Client: How can a binder cover exposed aromatic and aliphatic side chains while also accommodating the lysines and arginines among them? That is the problem at this site on a pyridoxamine 5'-phosphate oxidase N-terminal domain-containing protein from Actinomycetes.

The target sequence is: MASDGLTRLGDGKYLLVTTFKRDGTAVPTPVWIARDGEALYFWTVTDSGKVKRIRNNGRVQLAECDFGGKPLGDTFEGQARILDADGSDRARSLIQSKYGLVGRITMLGSRLRRGSEGTIGVEITVDAPA

The starting minibinder, 86 residues long, is: SKKEERAIDLVADYFIPFAKEAKEEGKEQYLLDMPKKIAVLSEDLDDFKFFKRIVERAYEKDADDLIRRVKENFEEVLKQWEKELQ

Folding the sequences together gives this model.
């Protein structure tokens, strides 16, 4: 059963995903997000700082946000993992479906600019409340 | 680059009928919101400008009012982003 927190995080327009540098510095970045059951999925540039940080440390903090990254609600703890090619295809499909016409144009543009391996999917699970 | 310019041209050709579809379906606001959505997705200004050039190219090919408004919204978000980098 999806929690109210999970639903708000996944069904909102944007999610602020905070990742961490090795020295503990928090780096918040807004992303496009989609929910599938009990997990959240986002799609991003393979060579991005957030992917590098997640590969090193999968701990994330999560909040619904506006387009500028301003939190719109409570912050939750979660775990992120980088997906393989099949998982990334699923993540892209979920995101494209949620974001409609803009999602379709963006996926086409990104594929032509970066190739299929230039972007990657990320799965997030939300930790149980303390 | 020549590859990037070709991509911009091809996606612009794709964007034009999507703008028409949006008008026919009453979904203009989805496209008007595109620059904010692209800003969220973009890793840097070059990512953002790539999509901005797509809309500019589309407007050059088809001077439609909805495409113009999307282009103007890209310009506004870019100004805000550049201001925040200073």

Consultant: We can compare each candidate with the best design so far, initially this one. All structures and effects on binding here come from computation, not measurement.

Client: What happens with V11→L in the binder's first helix and I38→L in its second?

Consultant: Predicted binding is far weaker. V11 originally rests against target L108, and I38 against target T106. The candidate cannot be placed reliably on the target, so contacts cannot tell us which mutation is responsible.

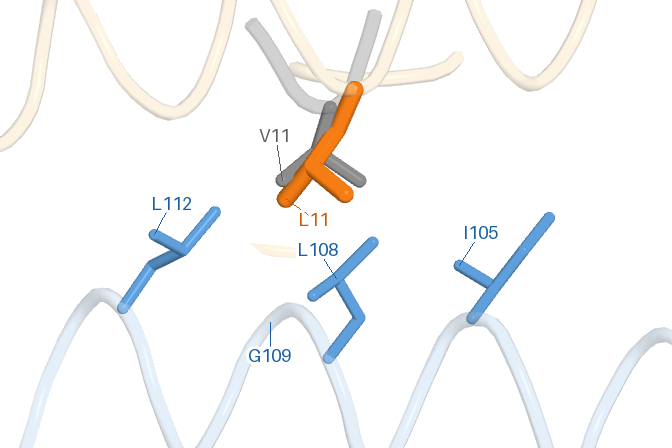
V11→L beside target L108 and L112, with the old side chain gray, the new one orange and target residues blue. Only one of the repeated predictions is pictured each time, with dashes for its possible hydrogen bonds; the text goes by what most predictions agree on, which may be fewer bonds.

Client: And V11→N alone?

Consultant: This gives much weaker predicted binding. Asparagine hydrogen-bonds to the backbone of target G109 but gives up valine's packing on L108. The new bond probably cannot repay the cost of removing an amide from water.

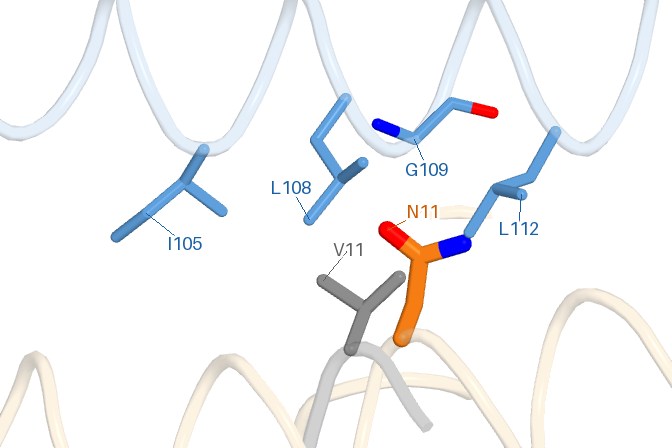
V11→N with target L108 and G109.

Client: What about Y30→W in the second helix?

Consultant: Binding is predicted to be weaker. Tyrosine only grazes target V102, whereas tryptophan lies against target Y99. That added contact does not explain the setback.

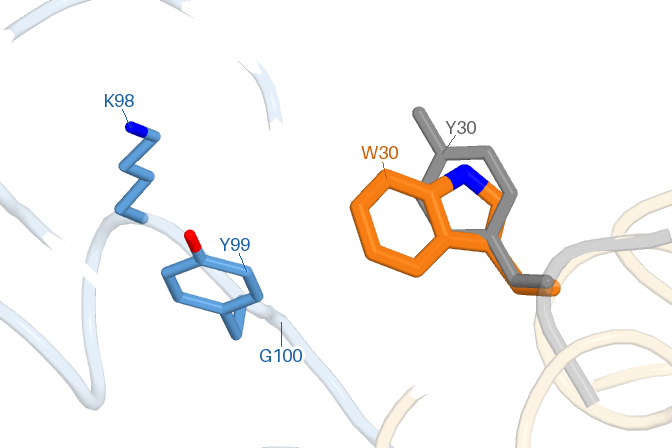
Y30→W with target K98, Y99 and G100.

Client: How does F15→Y in the first helix fare?

Consultant: Predicted binding is about the same. Either ring meets target I105, suggesting that the hydroxyl adds little, while binder F18 loses contact with target R104. The starting design stays.

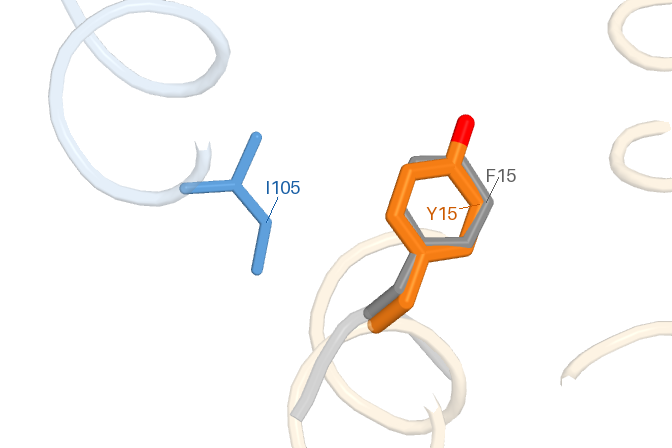
F15→Y beside target I105.

Client: What does L41→A do in the second helix?

Consultant: It makes predicted binding stronger and is carried forward. Leucine touches target W32, W43 and T106; alanine keeps only W32. Binder Y30 gains packing on target L101 and hydrogen bonds to the backbone of Y99 and L101, although binder F18, I38 and E43 lose their respective contacts with target R104, T106 and T44. The smaller side chain may let the helix settle more comfortably.

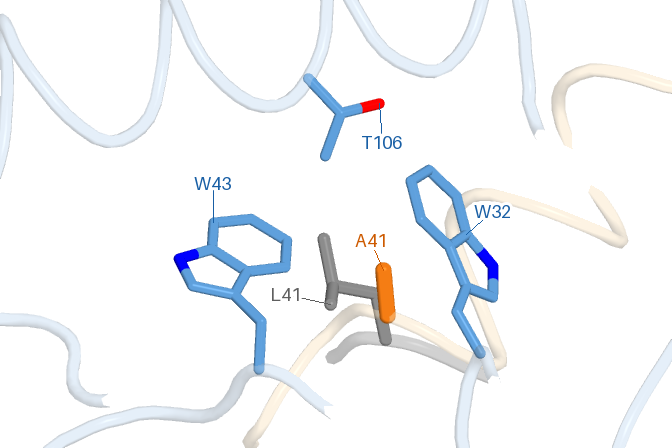
L41→A with target W32, W43 and T106.

Client: Suppose we pair E43→F in the binder's loop with D46→W in its third helix?

Consultant: Far weaker binding is predicted. Phenylalanine sits against target T44 and V45, giving up glutamate's contact with S48 and salt bridge to K50. Binder position 46 scarcely reaches target R113 either way. Replacing two acids with bulky rings may suit this positive region poorly, but their effects cannot be separated.

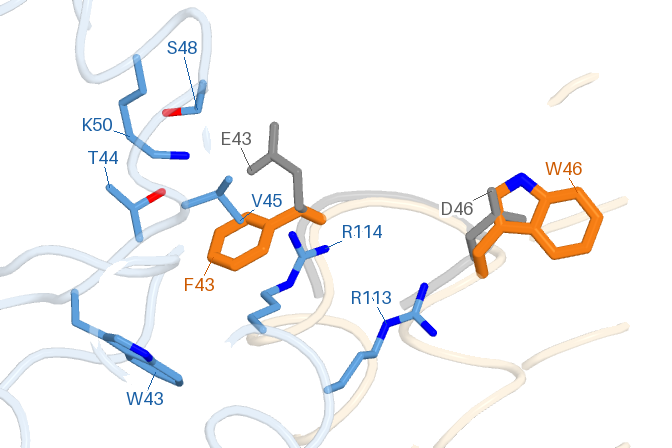
E43→F and D46→W with target T44, V45, K50 and R113.

Client: And K37→L in the second helix with F51→N in the third?

Consultant: Predicted binding hardly changes, and neither is kept. Leucine preserves lysine's packing on target Y14, W32, Y99 and V102 and its backbone hydrogen bond to W32, while removing a positive charge near target K13. Asparagine largely loses phenylalanine's contacts with target T106 and G109, so that ring may be dispensable.

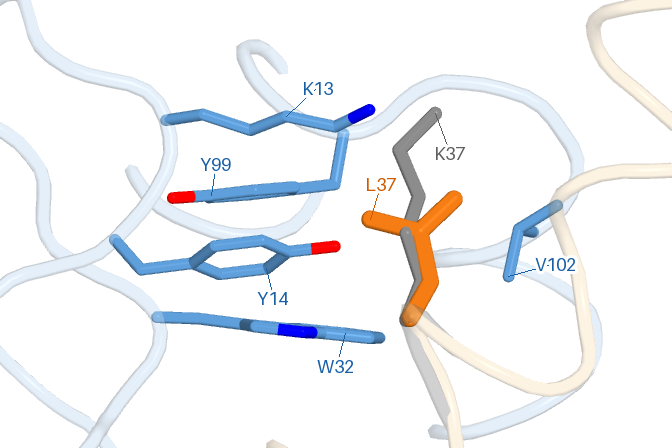
K37→L with target K13, Y14, W32, Y99 and V102.

Client: What comes of Y30→L?

Consultant: There is little change in predicted binding, so tyrosine stays. In the best design so far it hydrogen-bonds to the backbone of target Y99, L101 and V102 and packs against the latter two. Leucine merely brushes V102, suggesting that those bonds bring little net benefit.

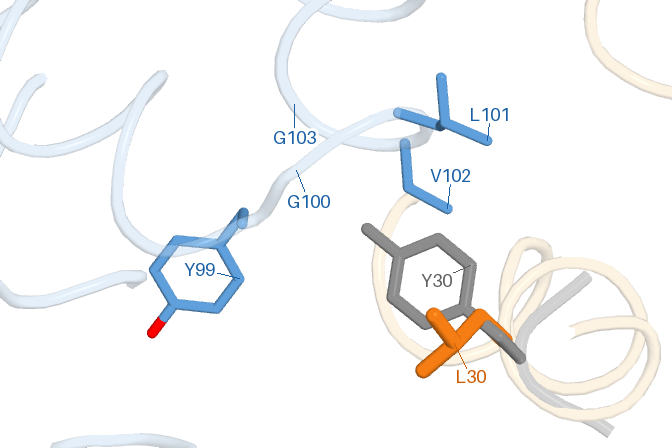
Y30→L with target Y99, L101 and V102.

Client: How about F18→V in the first helix with A39→R in the second?

Consultant: Predicted binding is stronger, and both mutations are carried forward. Valine maintains the contact with target L101 using less bulk. Arginine reaches target F67, where alanine has no lasting contact, and its long, cationic side chain can suit an aromatic ring. Binder Y30 loses its bonds to the backbone of target L101 and V102. Either mutation, or both, could supply the gain.

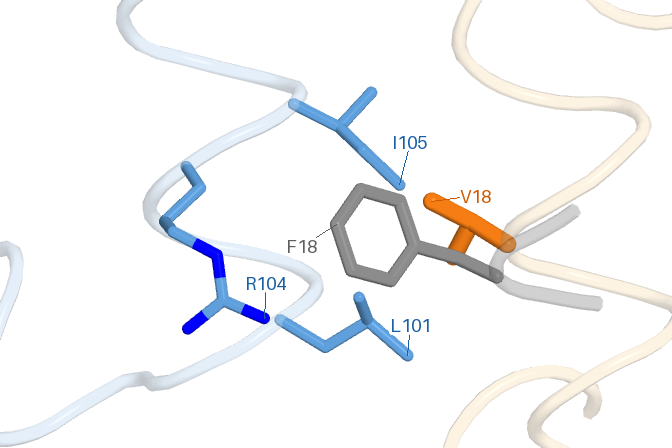
F18→V with target L101, R104 and I105.

Client: What about V11→Y together with V40→L in the second helix?

Consultant: The pair leaves predicted binding far weaker. Beforehand, V11 meets target L108, and V40 nestles among target Y14, P30, V31, W32 and F67. Larger residues may crowd these places, but the candidate has no trustworthy bound structure to check.

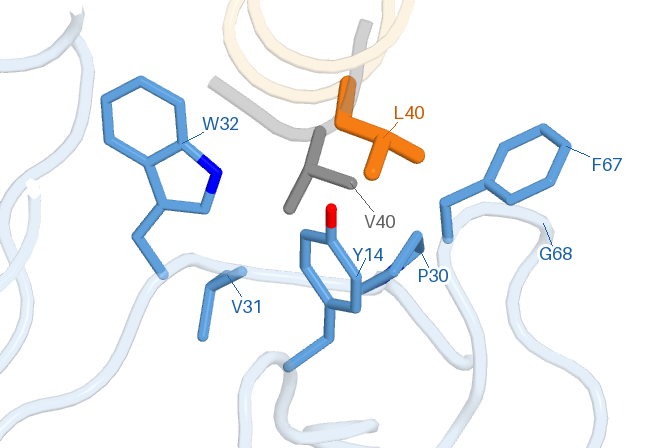
V40→L with target Y14, P30, V31, W32 and F67.

Client: And E4→R with F15→W, both in the first helix?

Consultant: Predicted binding comes out weaker. Glutamate is at the edge of contact with target R113, and arginine puts a like charge near it. Tryptophan keeps phenylalanine's contact with target I105. Repulsion is a plausible cause, though the larger ring could also contribute.

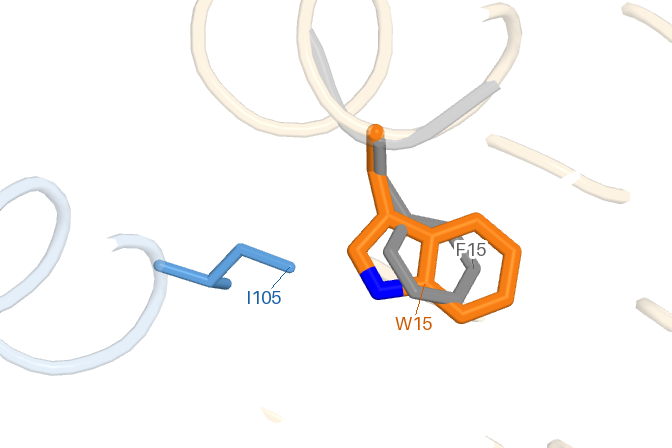
F15→W beside target I105.

Client: What does E43→L do?

Consultant: It leaves predicted binding essentially level and is not adopted. Leucine retains packing on target V45 and S48 without the salt bridge to K50, so that charge pair appears optional.

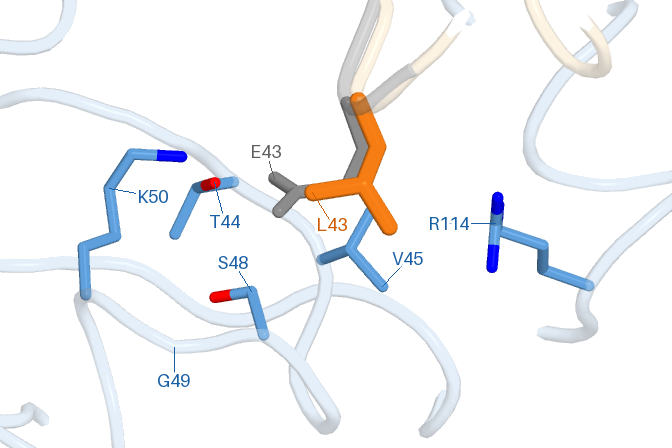
E43→L with target V45, S48 and K50.

Client: And D33→M in the second helix?

Consultant: Binding is predicted to be much the same, and aspartate remains. Its salt bridge to target K13 gives way to a glancing contact, and binder K37 loses touch with target Y99. Water competes for charged groups, which may make this bridge worth little.

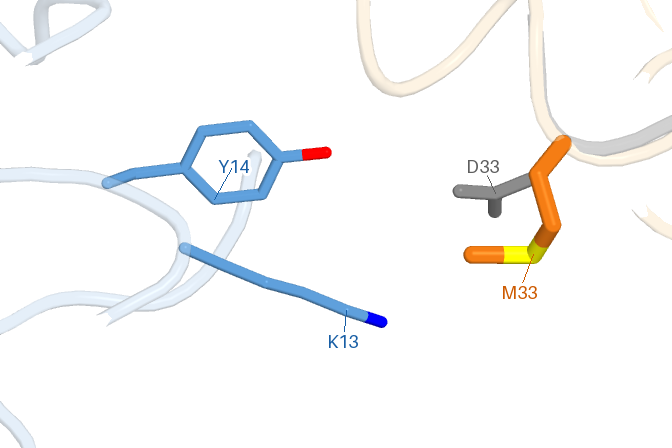
D33→M with target K13 and Y14.

Client: How does E25→N in the first helix compare?

Consultant: Predicted binding holds steady, so the mutation is left out. Neither residue makes a persistent target contact, which fits that result.

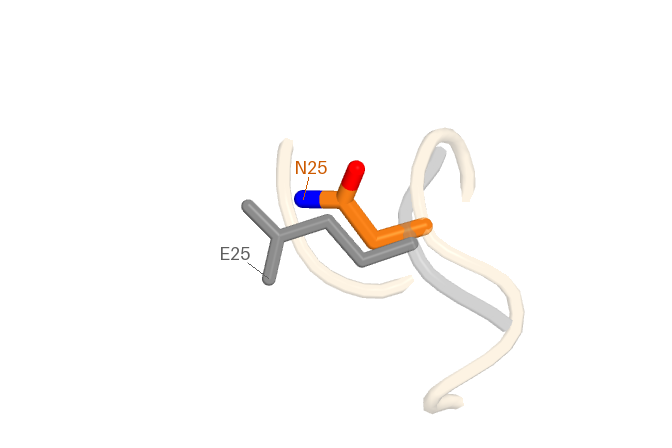
E25→N, with no target residue near enough to draw.

Client: What about Q80→E in the fourth helix?

Consultant: No real shift in binding is predicted, and glutamine stays. Both side chains only skim target F67, so the added charge probably has little to act on.

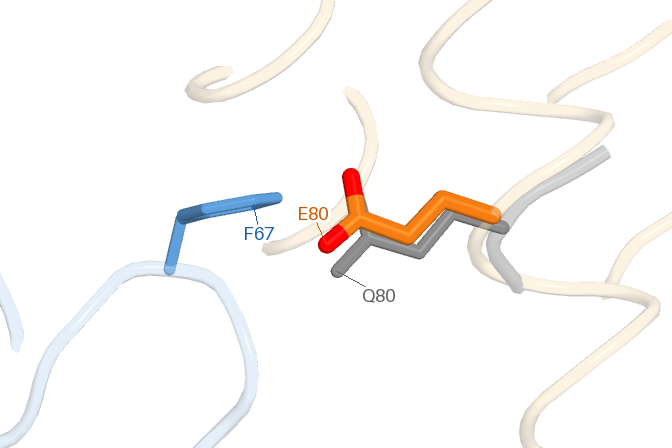
Q80→E beside target F67.

Client: What happens with K37→L by itself?

Consultant: Predicted binding is about equal, and lysine is retained. Leucine again preserves the packing and backbone hydrogen bond, and now rests against target K13 without a like charge. Even new contacts elsewhere, including a salt bridge from binder E21 to target R104, bring no clear gain. Lysine probably serves here mainly through its hydrocarbon stem.

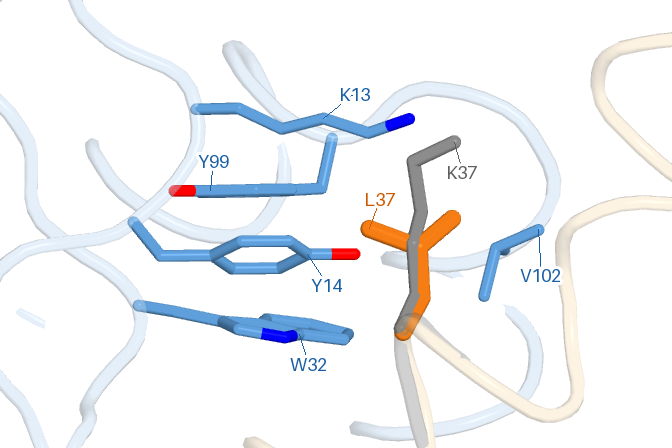
K37→L among target K13, Y14, W32, Y99 and V102.

Client: And V40→L combined with E43→Y?

Consultant: Predicted binding becomes much weaker. Leucine keeps target Y14, P30 and F67 but loses V31 and W32. Tyrosine keeps target V45 and S48 but cannot form the K50 salt bridge, and binder D33 loses its bridge to target K13. Since E43→L is tolerated, poor fit seems likelier than lost charge, though it could arise at either position.

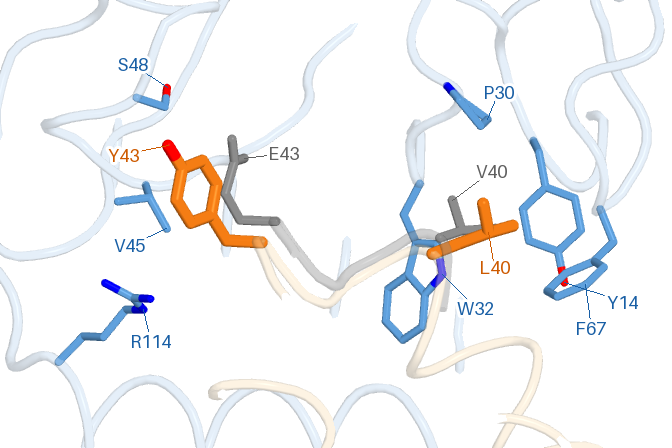
V40→L and E43→Y with target Y14, P30, W32, V45, S48 and F67.

Client: What does Y30→E do?

Consultant: Stronger binding is predicted, and the mutation is kept. By this stage tyrosine only grazes target V102, whereas glutamate hydrogen-bonds to the backbone of target L101. Binder V18 and K27 gain packing on target I105 and L101, respectively, and binder E21 pairs with target R104. A carboxylate may suit a backbone NH near the start of a helix better than tyrosine, leucine or tryptophan does.

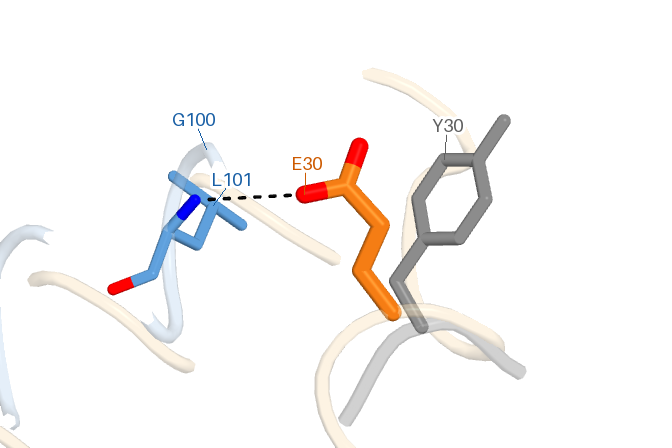
Y30→E with target G100 and L101.

Client: Which design is best overall?

Consultant: It carries F18→V, Y30→E, A39→R and L41→A. Its predicted binding is far stronger than the starting design's, and its interface is modelled with confidence.

Its sequence is: SKKEERAIDLVADYFIPVAKEAKEEGKEQELLDMPKKIRVASEDLDDFKFFKRIVERAYEKDADDLIRRVKENFEEVLKQWEKELQ

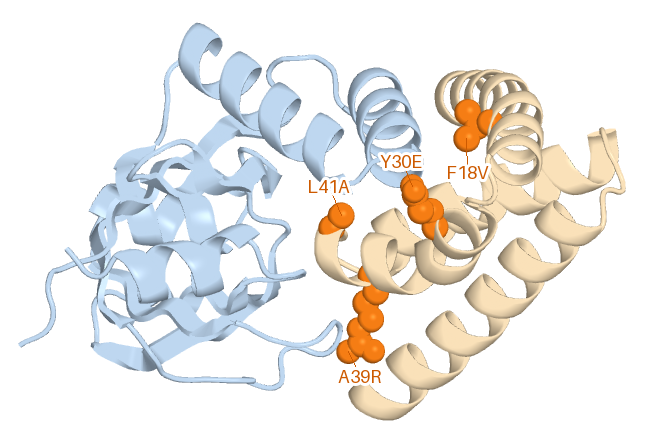
The whole final complex, with the target pale blue, the binder pale orange and side chains that differ from the start as orange spheres.

Client: So what does this target want from a binder?

Consultant: The predictions favor compact nonpolar side chains over two patches. Binder A7, V11 and V18, with the rings of Y14 and F15, cover the target helix bearing L101, I105, L108 and L112. Binder K37, V40 and A41 gather around target W32, with lysine or leucine acceptable at 37 and alanine preferred to leucine at 41.

Around that packing, they favor glutamate at binder position 30 to meet the target backbone, and R39 against target F67, though R39 is supported only together with V18. The salt bridges from binder D33 and E43 each appear replaceable. Avoid asparagine at binder position 11, and be wary of larger residues at 11 and 40, aromatics at 43 and positive charge near target R113, remembering that those cautions come from paired mutations.